Substitutions in a minibinder against 5-carboxymethyl-2-hydroxymuconate isomerase

The starting design is a helical minibinder of 83 residues that rests its first and third helices against 5-carboxymethyl-2-hydroxymuconate isomerase from Micromonosporaceae. Every structure and binding outcome described here is computed, not measured.

Target sequence: MPQIVVSYSADLEAHLDRAGFARKLHESASPMINAKLQDFKTRFLPIGEYVIGTGEESDRLLHVDFGLLDGRTEEIRERVGELVLELLRESLAEDAPPPVHITVEVREMHRGSFRKHITG

Starting design: GFEQQFRSLLDRFIENNARKARSDHAESPAERAAEEAADEAELRGLLVEVERLQRQARAEGDEKALKDLRDLEAMMRDALLDD

Modelled complex:
Amino acid sequence: MPQIVVSYSADLEAHLDRAGFARKLHESASPMINAKLQDFKTRFLPIGEYVIGTGEESDRLLHVDFGLLDGRTEEIRERVGELVLELLRESLAEDAPPPVHITVEVREMHRGSFRKHITG
Amino acid sequence: GFEQQFRSLLDRFIENNARKARSDHAESPAERAAEEAADEAELRGLLVEVERLQRQARAEGDEKALKDLRDLEAMMRDALLDD
Repeated sequence: MPQIVVSYSADLEAHLDRAGFARKLHESASPMINAKLQDFKTRFLPIGEYVIGTGEESDRLLHVDFGLLDGRTEEIRERVGELVLELLRESLAEDAPPPVHITVEVREMHRGSFRKHITG
Repeated sequence: GFEQQFRSLLDRFIENNARKARSDHAESPAERAAEEAADEAELRGLLVEVERLQRQARAEGDEKALKDLRDLEAMMRDALLDD
């Protein structure tokens, strides 16, 4: 049940292929972590106010928190991190105003307390 | 070493998962059943290899390798229960 949160400097919106990123990530990660495509949930959070370092530069951020249920190997978590970073670089337009600080964290979610329900 | 064998088994497991995802597409029922049976047989073979490596890691006292292989075994067993 991967829970994926993409936080980005709001003015990157025109420079980030969000739908393409999500589709490619879900398709590539599904066999890697053995999760069904419908179990992936990616959300996008534009950030209007943030500070990087001293706050004196016009730096931008792009951060992904990739949550996945515990029980995968360390190697799989490392490969997921690498995949996410590569897809972020591919999804960010070359004309995006530099610098953009691109970061990724892969976080284990507690399996025993996770709950899911789909209405309808 | 254990790392190289572990990564090889992991790569084969991931490829097995990728083939299973593909077999859910536009193929005949008979072809899908045959592919599913072959994928399951391969996965059971990989699991035997993982269990053998666990015995070797235990005999050598390699606790990191043993943990990695136990995690991989658990993932493989979960995949075998997947309908």

The site spans two stretches of the target, Ser30 to Lys36 and Gly71 to Arg79. On the binder's first helix, Phe6 lies against target Thr73 and Glu75, and Leu10 against Glu75 and Ile76, while Arg7 and Asp11 form salt bridges with Glu75 and Arg79 respectively. Further along, binder Ile14, Asn17 and Ala18 gather around target Pro31. On the third helix, Asp71 meets target Thr73, Met75 covers Arg72 and Ile76, and Asp68 sits near the similarly charged Glu74.

All substitutions are in the binder. Each variant is made from, and compared with, the working design, meaning the best one so far.

1. How does Lys64Phe/Ala79Lys look for predicted binding? Result: Poor; it deteriorates sharply. The original third-helix residues only graze the target, Lys64 at Glu74 and Ala79 at Asn34, yet the variant has no reliable docked position. Such light contacts do not explain the loss.

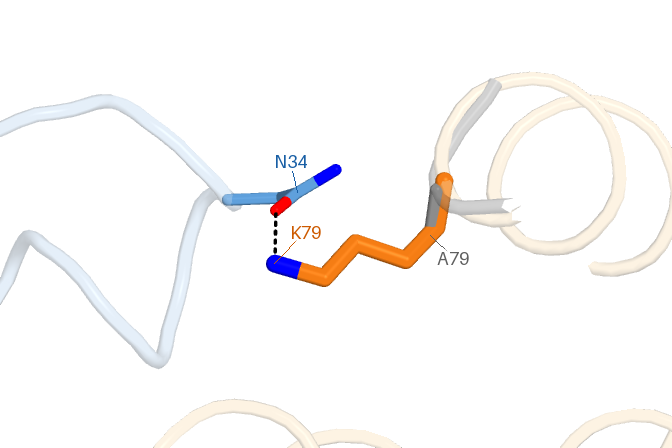
Ala79Lys near target Asn34, with the old side chain gray, the new one orange and target residues blue, as in all the close-ups. Here and below, any dashes link polar atoms that lie close in one sampled model; the description keeps to bonds found in a majority of the models.

2. Is complex formation predicted to be favoured or disfavoured by Asp11Phe? Result: Strongly disfavoured. Asp11 pairs with target Arg79, and with phenylalanine there the binder finds no convincing placement. A bulky, uncharged ring cannot make that salt bridge, which probably helps to locate the first helix.

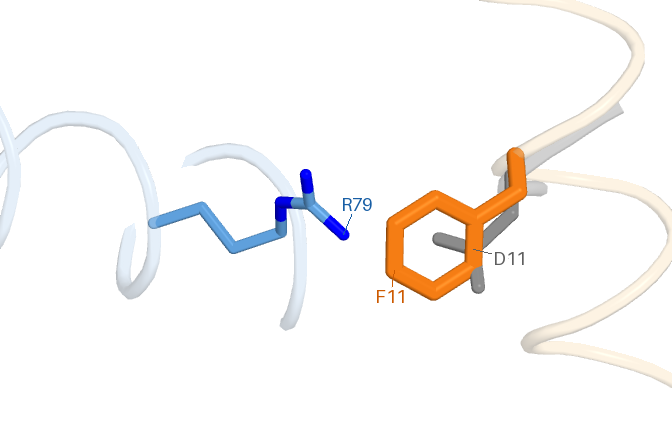
Asp11Phe with target Arg79.

3. Does Phe6Lys/Asp82Ser reduce the binder's predicted affinity? Result: Yes, greatly, and no dependable complex emerges. Phe6 lays its ring against target Thr73 and Glu75, whereas Asp82, in a loop, just brushes Asn34. Losing the ring is the likelier cause, though the substitutions are not tested apart.

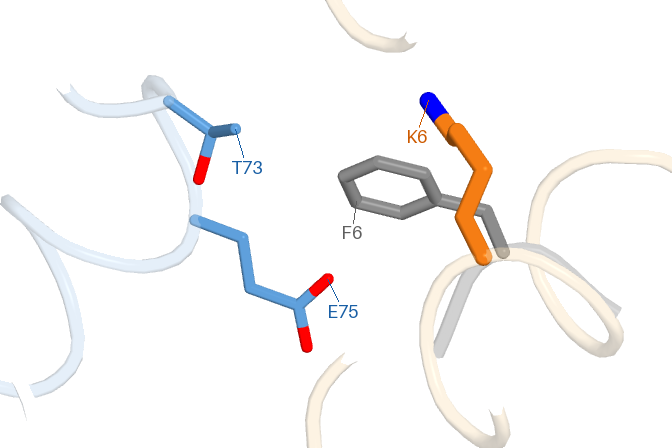
Phe6Lys with target Thr73 and Glu75.

4. Is the Asp68Glu variant expected to bind worse than the working design? Result: No, it should bind better, and it becomes the working design. Glu68 is still close to the negative charge of target Glu74, but it now rests against Thr73 and Glu74 and hydrogen-bonds to the backbone of Glu74 and Glu75. The extra methylene seems to bring the carboxylate within reach of the backbone NH groups at the start of this target helix, a favourable place for negative charge.

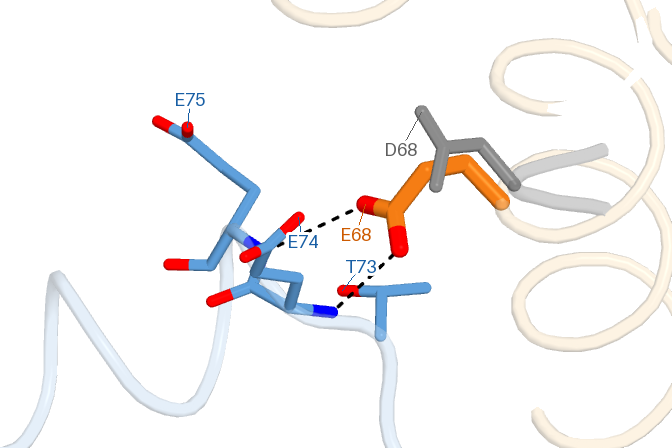
Asp68Glu with target Thr73, Glu74 and Glu75.

5. What is the predicted outlook for binding with Arg7Gln/Met75Ile? Result: Poor; binding weakens. Gln7 replaces the salt bridge to target Glu75 with hydrogen bonds to Glu75 and Arg79. Ile75 keeps contact with target Arg72 and gains Asn34, but loses Ile33 and Ile76. The shorter, branched side chain may reach this hydrophobic patch less well than methionine, although either substitution could be responsible.

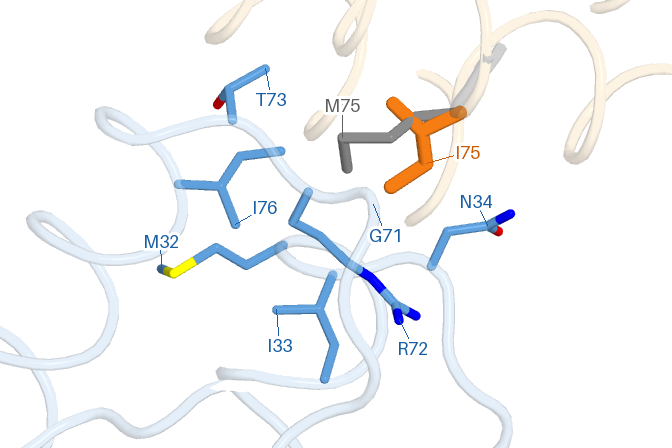
Met75Ile amid target residues including Ile33, Asn34, Arg72 and Ile76.

6. Does Glu68His favour or disfavour the modelled complex? Result: It disfavours it heavily, leaving no trustworthy binding arrangement. Histidine removes the charge repulsion with target Glu74, but also the carboxylate that bonds to the backbone of Glu74 and Glu75. Those hydrogen bonds appear to be worth more than the repulsion costs.

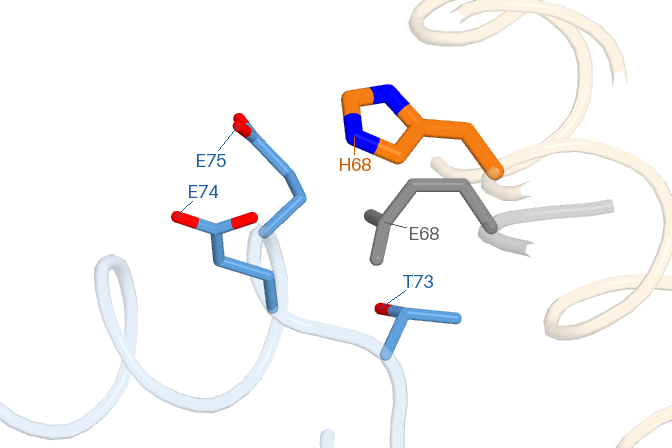
Glu68His with target Thr73, Glu74 and Glu75.

7. Does Asp24Glu lower the computed affinity? Result: No, it leaves it about as it is, and the working design keeps Asp24. Neither acid makes lasting contact with the target from this part of the first helix, so the added length has little to act on.

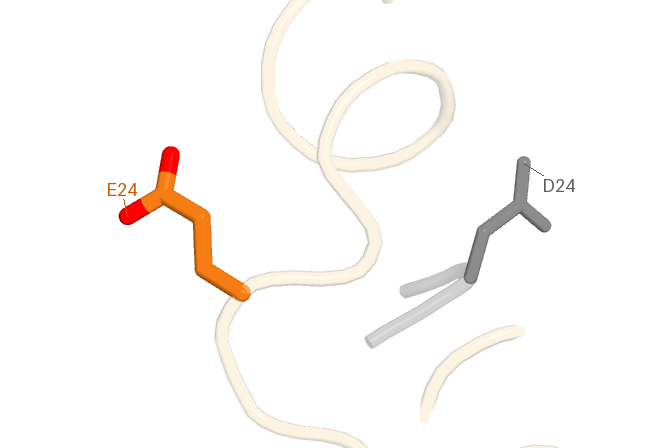
Asp24Glu, with the old binder laid onto the new pose and no target residue close enough to draw.

8. Should we expect Phe6Leu/Glu68Asp to bind worse than the working design? Result: Yes, far worse, with no reliable docking. The variant gives up both the ring against target Thr73 and Glu75 and the reach of Glu68 to the target backbone. The starting design docks with Asp68, which suggests that leucine is a poor stand-in for Phe6, at least in this combination.

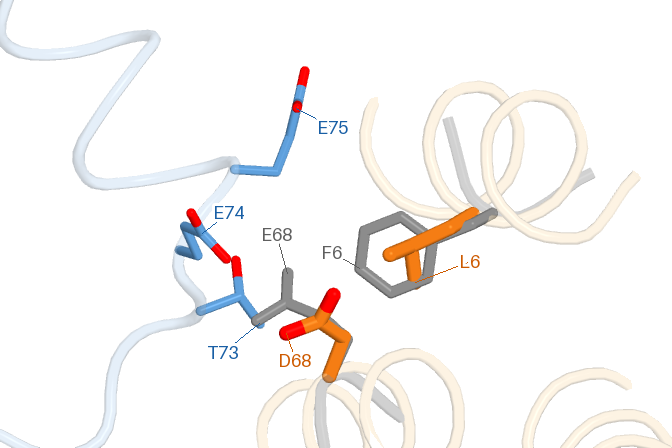
Phe6Leu/Glu68Asp with target Thr73, Glu74 and Glu75.

9. How does modelled binding look with Asp11Glu? Result: Poor; it falls steeply. Glu11 still forms a salt bridge with target Arg79, but the neighbouring one between binder Arg7 and target Glu75 disappears. The longer acid may disturb this cluster of charges, so the right charge alone seems insufficient.

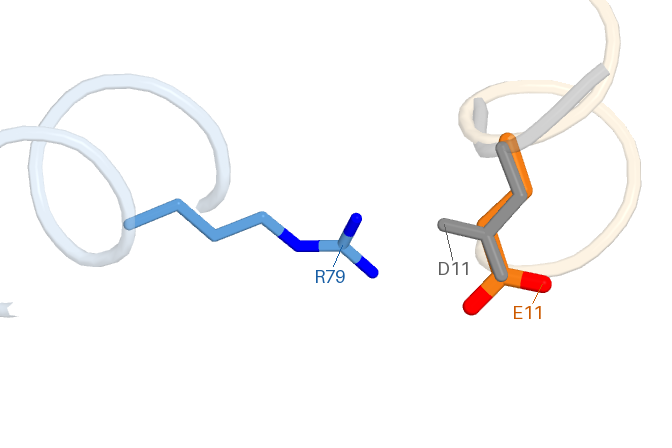
Asp11Glu with target Arg79.

10. Is the complex predicted to form more or less readily with Leu10Ala/Glu68Phe? Result: Much less readily; the binder has no credible position on the target. Leu10 lies against target Glu75, Ile76 and Arg79, a surface alanine is probably too small to cover. Phenylalanine, meanwhile, cannot accept the backbone hydrogen bonds that Glu68 does. Either loss might suffice.

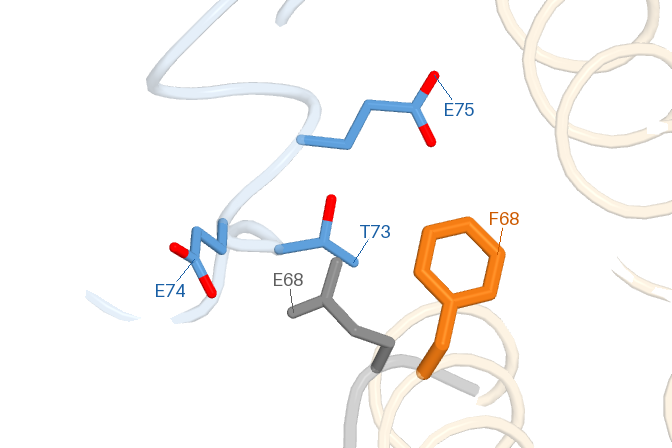
Glu68Phe with target Thr73, Glu74 and Glu75.

11. Does Ala18Gly/Met75Phe reduce the expected affinity? Result: Yes, it does. Gly18 loses most of alanine's contact with target Pro31. Phe75 keeps target Ile33, Arg72 and Ile76 and adds Asn34, to which binder Asn17 gains a hydrogen bond. However, binder Glu68 loses its packing on Thr73 and Glu74 and its bond to the Glu75 backbone. The larger ring may shift the third helix, or glycine may loosen the first.

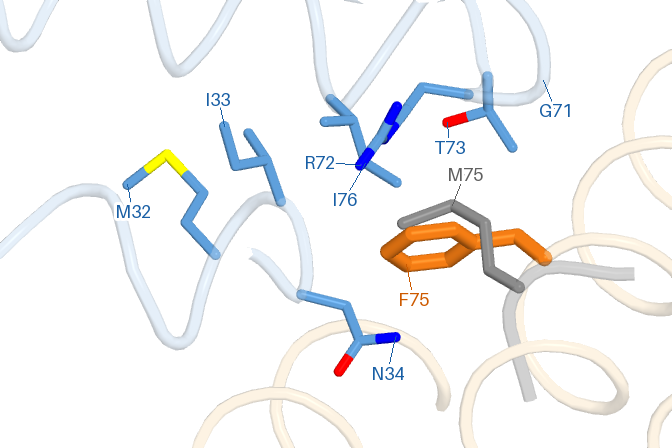
Met75Phe amid target residues including Ile33, Asn34, Arg72 and Ile76.

12. Is Ala21Asn/Asp39Leu predicted to bind worse than the working design? Result: No, better, and both substitutions are carried forward. Ala21 has no stable contact, whereas Asn21 hydrogen-bonds to target Ser30, extending the interface along the first helix. Position 39, on the second helix, stays clear of the target, and binder Leu10 loses contact with Arg79. The new bond is a plausible source of the gain, but it is not tested alone.

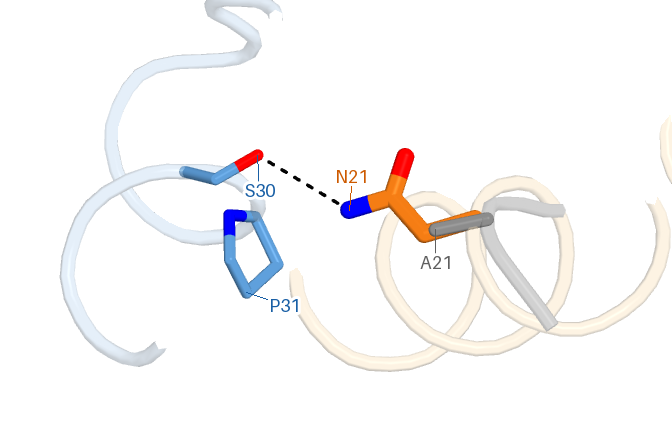
Ala21Asn with target Ser30 and Pro31.

13. How does Lys64Gly/Leu72Phe look for computed binding? Result: Unremarkable, with binding essentially unchanged, so neither is kept. Gly64 drops a faint contact with target Glu74, and Phe72 only skims Thr73, as leucine does. Both positions seem peripheral.

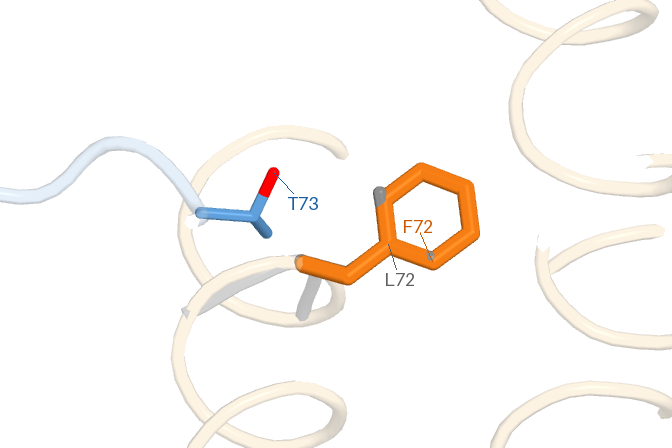
Leu72Phe with target Thr73.

14. Is predicted complex formation favoured or disfavoured by Ile14Ala/Glu68Asp? Result: Strongly disfavoured. Ile14 covers target Pro31, Met32 and Ile76, while alanine scarcely reaches the first two. Asp68 loses the packing and backbone bonding of glutamate but remains near the charge of target Glu74. Binder Leu10 regains Arg79, which apparently cannot offset weakened contacts on both helices.

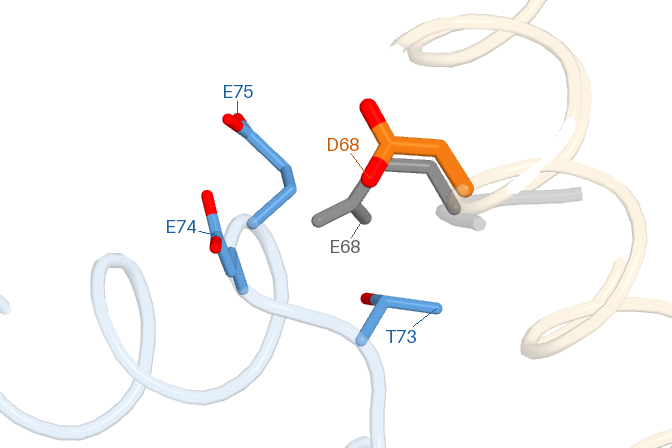
Glu68Asp with target Thr73, Glu74 and Glu75.

15. Does Met75Gly/Asp82Met cut the modelled affinity? Result: Yes, by a large margin. Gly75 gives up methionine's contacts with target Arg72 and Ile76 and merely grazes Asn34. Met82 finds a new contact with target Lys36, but this probably cannot repay an empty space in the interface and a helix-weakening glycine.

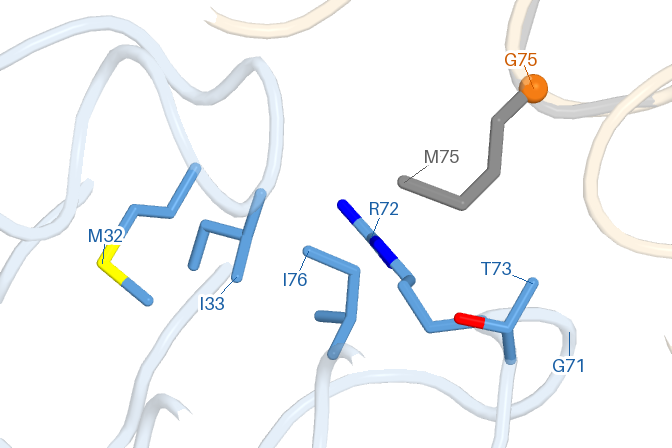
Met75Gly amid target residues including Ile33, Arg72 and Ile76.

16. Should Arg7Lys/Leu10Ile be expected to bind worse than the working design? Result: No, it should bind better, and it becomes the working design. By this stage Arg7 makes only glancing contact with target Glu75 and Arg79, whereas Lys7 settles against Glu75. Ile10 meets target Glu75 and Ile76 just as leucine does, and binder Ile14 loses contact with Ile76. A closer fit around Glu75 may explain the gain, though neither substitution can be credited alone.

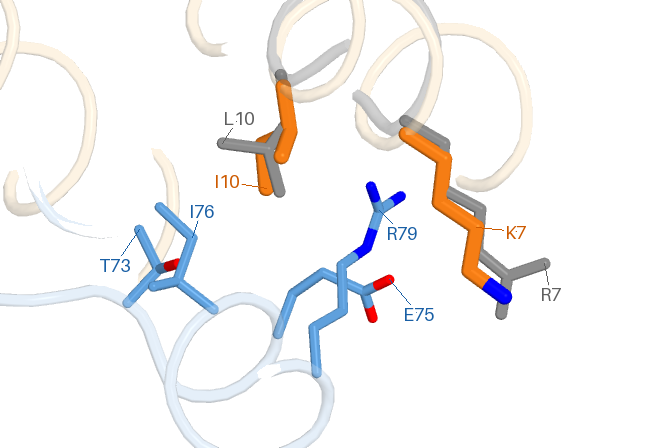
Arg7Lys/Leu10Ile with target Thr73, Glu75, Ile76 and Arg79.

17. What do the predictions say about binding with His25Gln/Asp71Leu? Result: It deteriorates badly, and no well-defined complex is found. His25 has no persistent target contact, while Asp71 rests against target Thr73. Leucine may be ill suited to this polar loop, but that is an inference from a paired change.

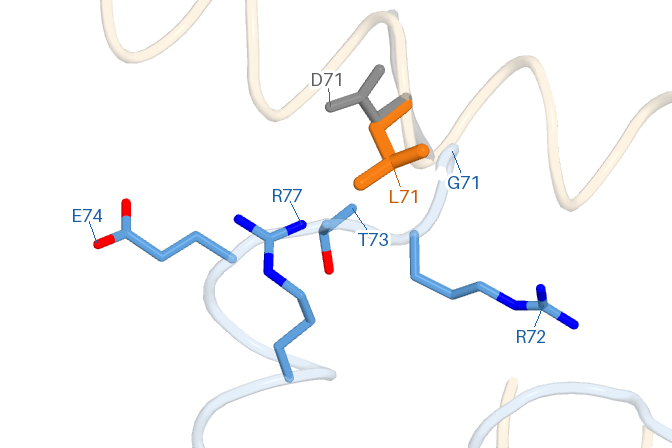
Asp71Leu near target Arg72, Thr73 and Glu74, with the variant laid onto the earlier design's pose.

18. Is the computed complex favoured or disfavoured by Glu3Met? Result: Neither; it is about the same, and Glu3 stays. Neither side chain holds a contact with the target from this spot near the start of the first helix.

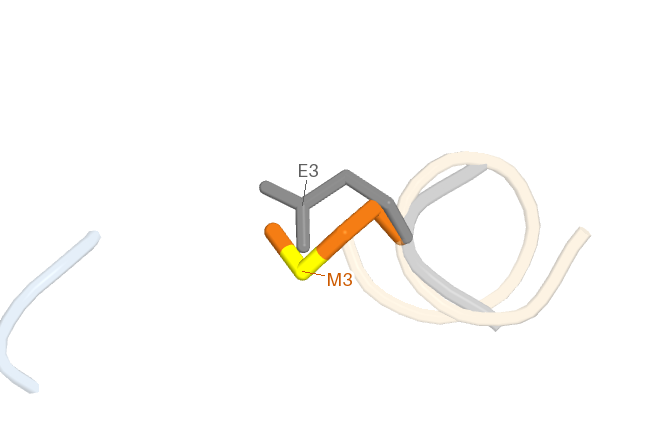
Glu3Met, with no target residue close enough to draw.

The best design overall is variant 16, which carries Arg7Lys/Leu10Ile/Ala21Asn/Asp39Leu/Asp68Glu. It has a confidently modelled interface and is predicted to bind far better than the starting design.

Final design: GFEQQFKSLIDRFIENNARKNRSDHAESPAERAAEEAALEAELRGLLVEVERLQRQARAEGDEKALKELRDLEAMMRDALLDD

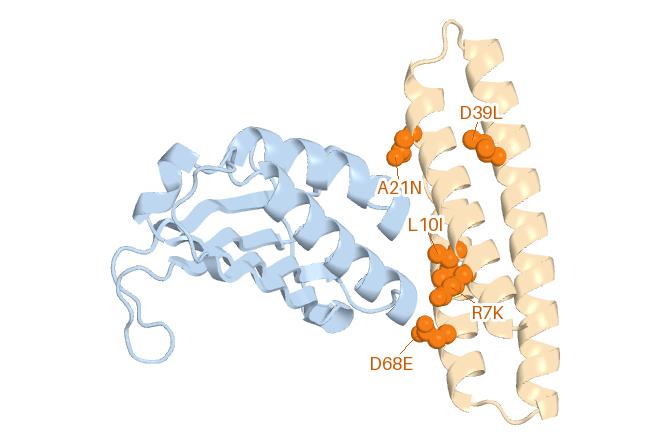
The whole final complex, with the target pale blue, the binder pale orange and the side chains that differ from the start as orange spheres.

What does this target want from a binder? The clearest evidence concerns two acids, each tested alone. The predictions favour glutamate at binder position 68, long enough to bond to the backbone of target Glu74 and Glu75, and the shorter aspartate at position 11, paired with target Arg79.

Around them, mostly on the evidence of paired substitutions, they favour substantial nonpolar side chains: Phe6 against target Thr73 and Glu75, isoleucine or leucine at position 10 against Glu75 and Ile76, Ile14 over Pro31 and Met32, and flexible Met75 across Ile33, Arg72 and Ile76. The best model completes the interface with Lys7 on target Glu75, Asp71 on Thr73, Ala18 on Pro31, Asn17 bonded to the Pro31 backbone, and Asn21 bonded to Ser30.

The predictions argue against changing the length or charge of the two acids, shrinking the nonpolar contacts, or replacing Met75 with a branched or aromatic residue. Leucine at position 71 and the Lys64Phe/Ala79Lys pair are also best avoided, while the substitutions tried at positions 3 and 24, away from the target, make little computed difference.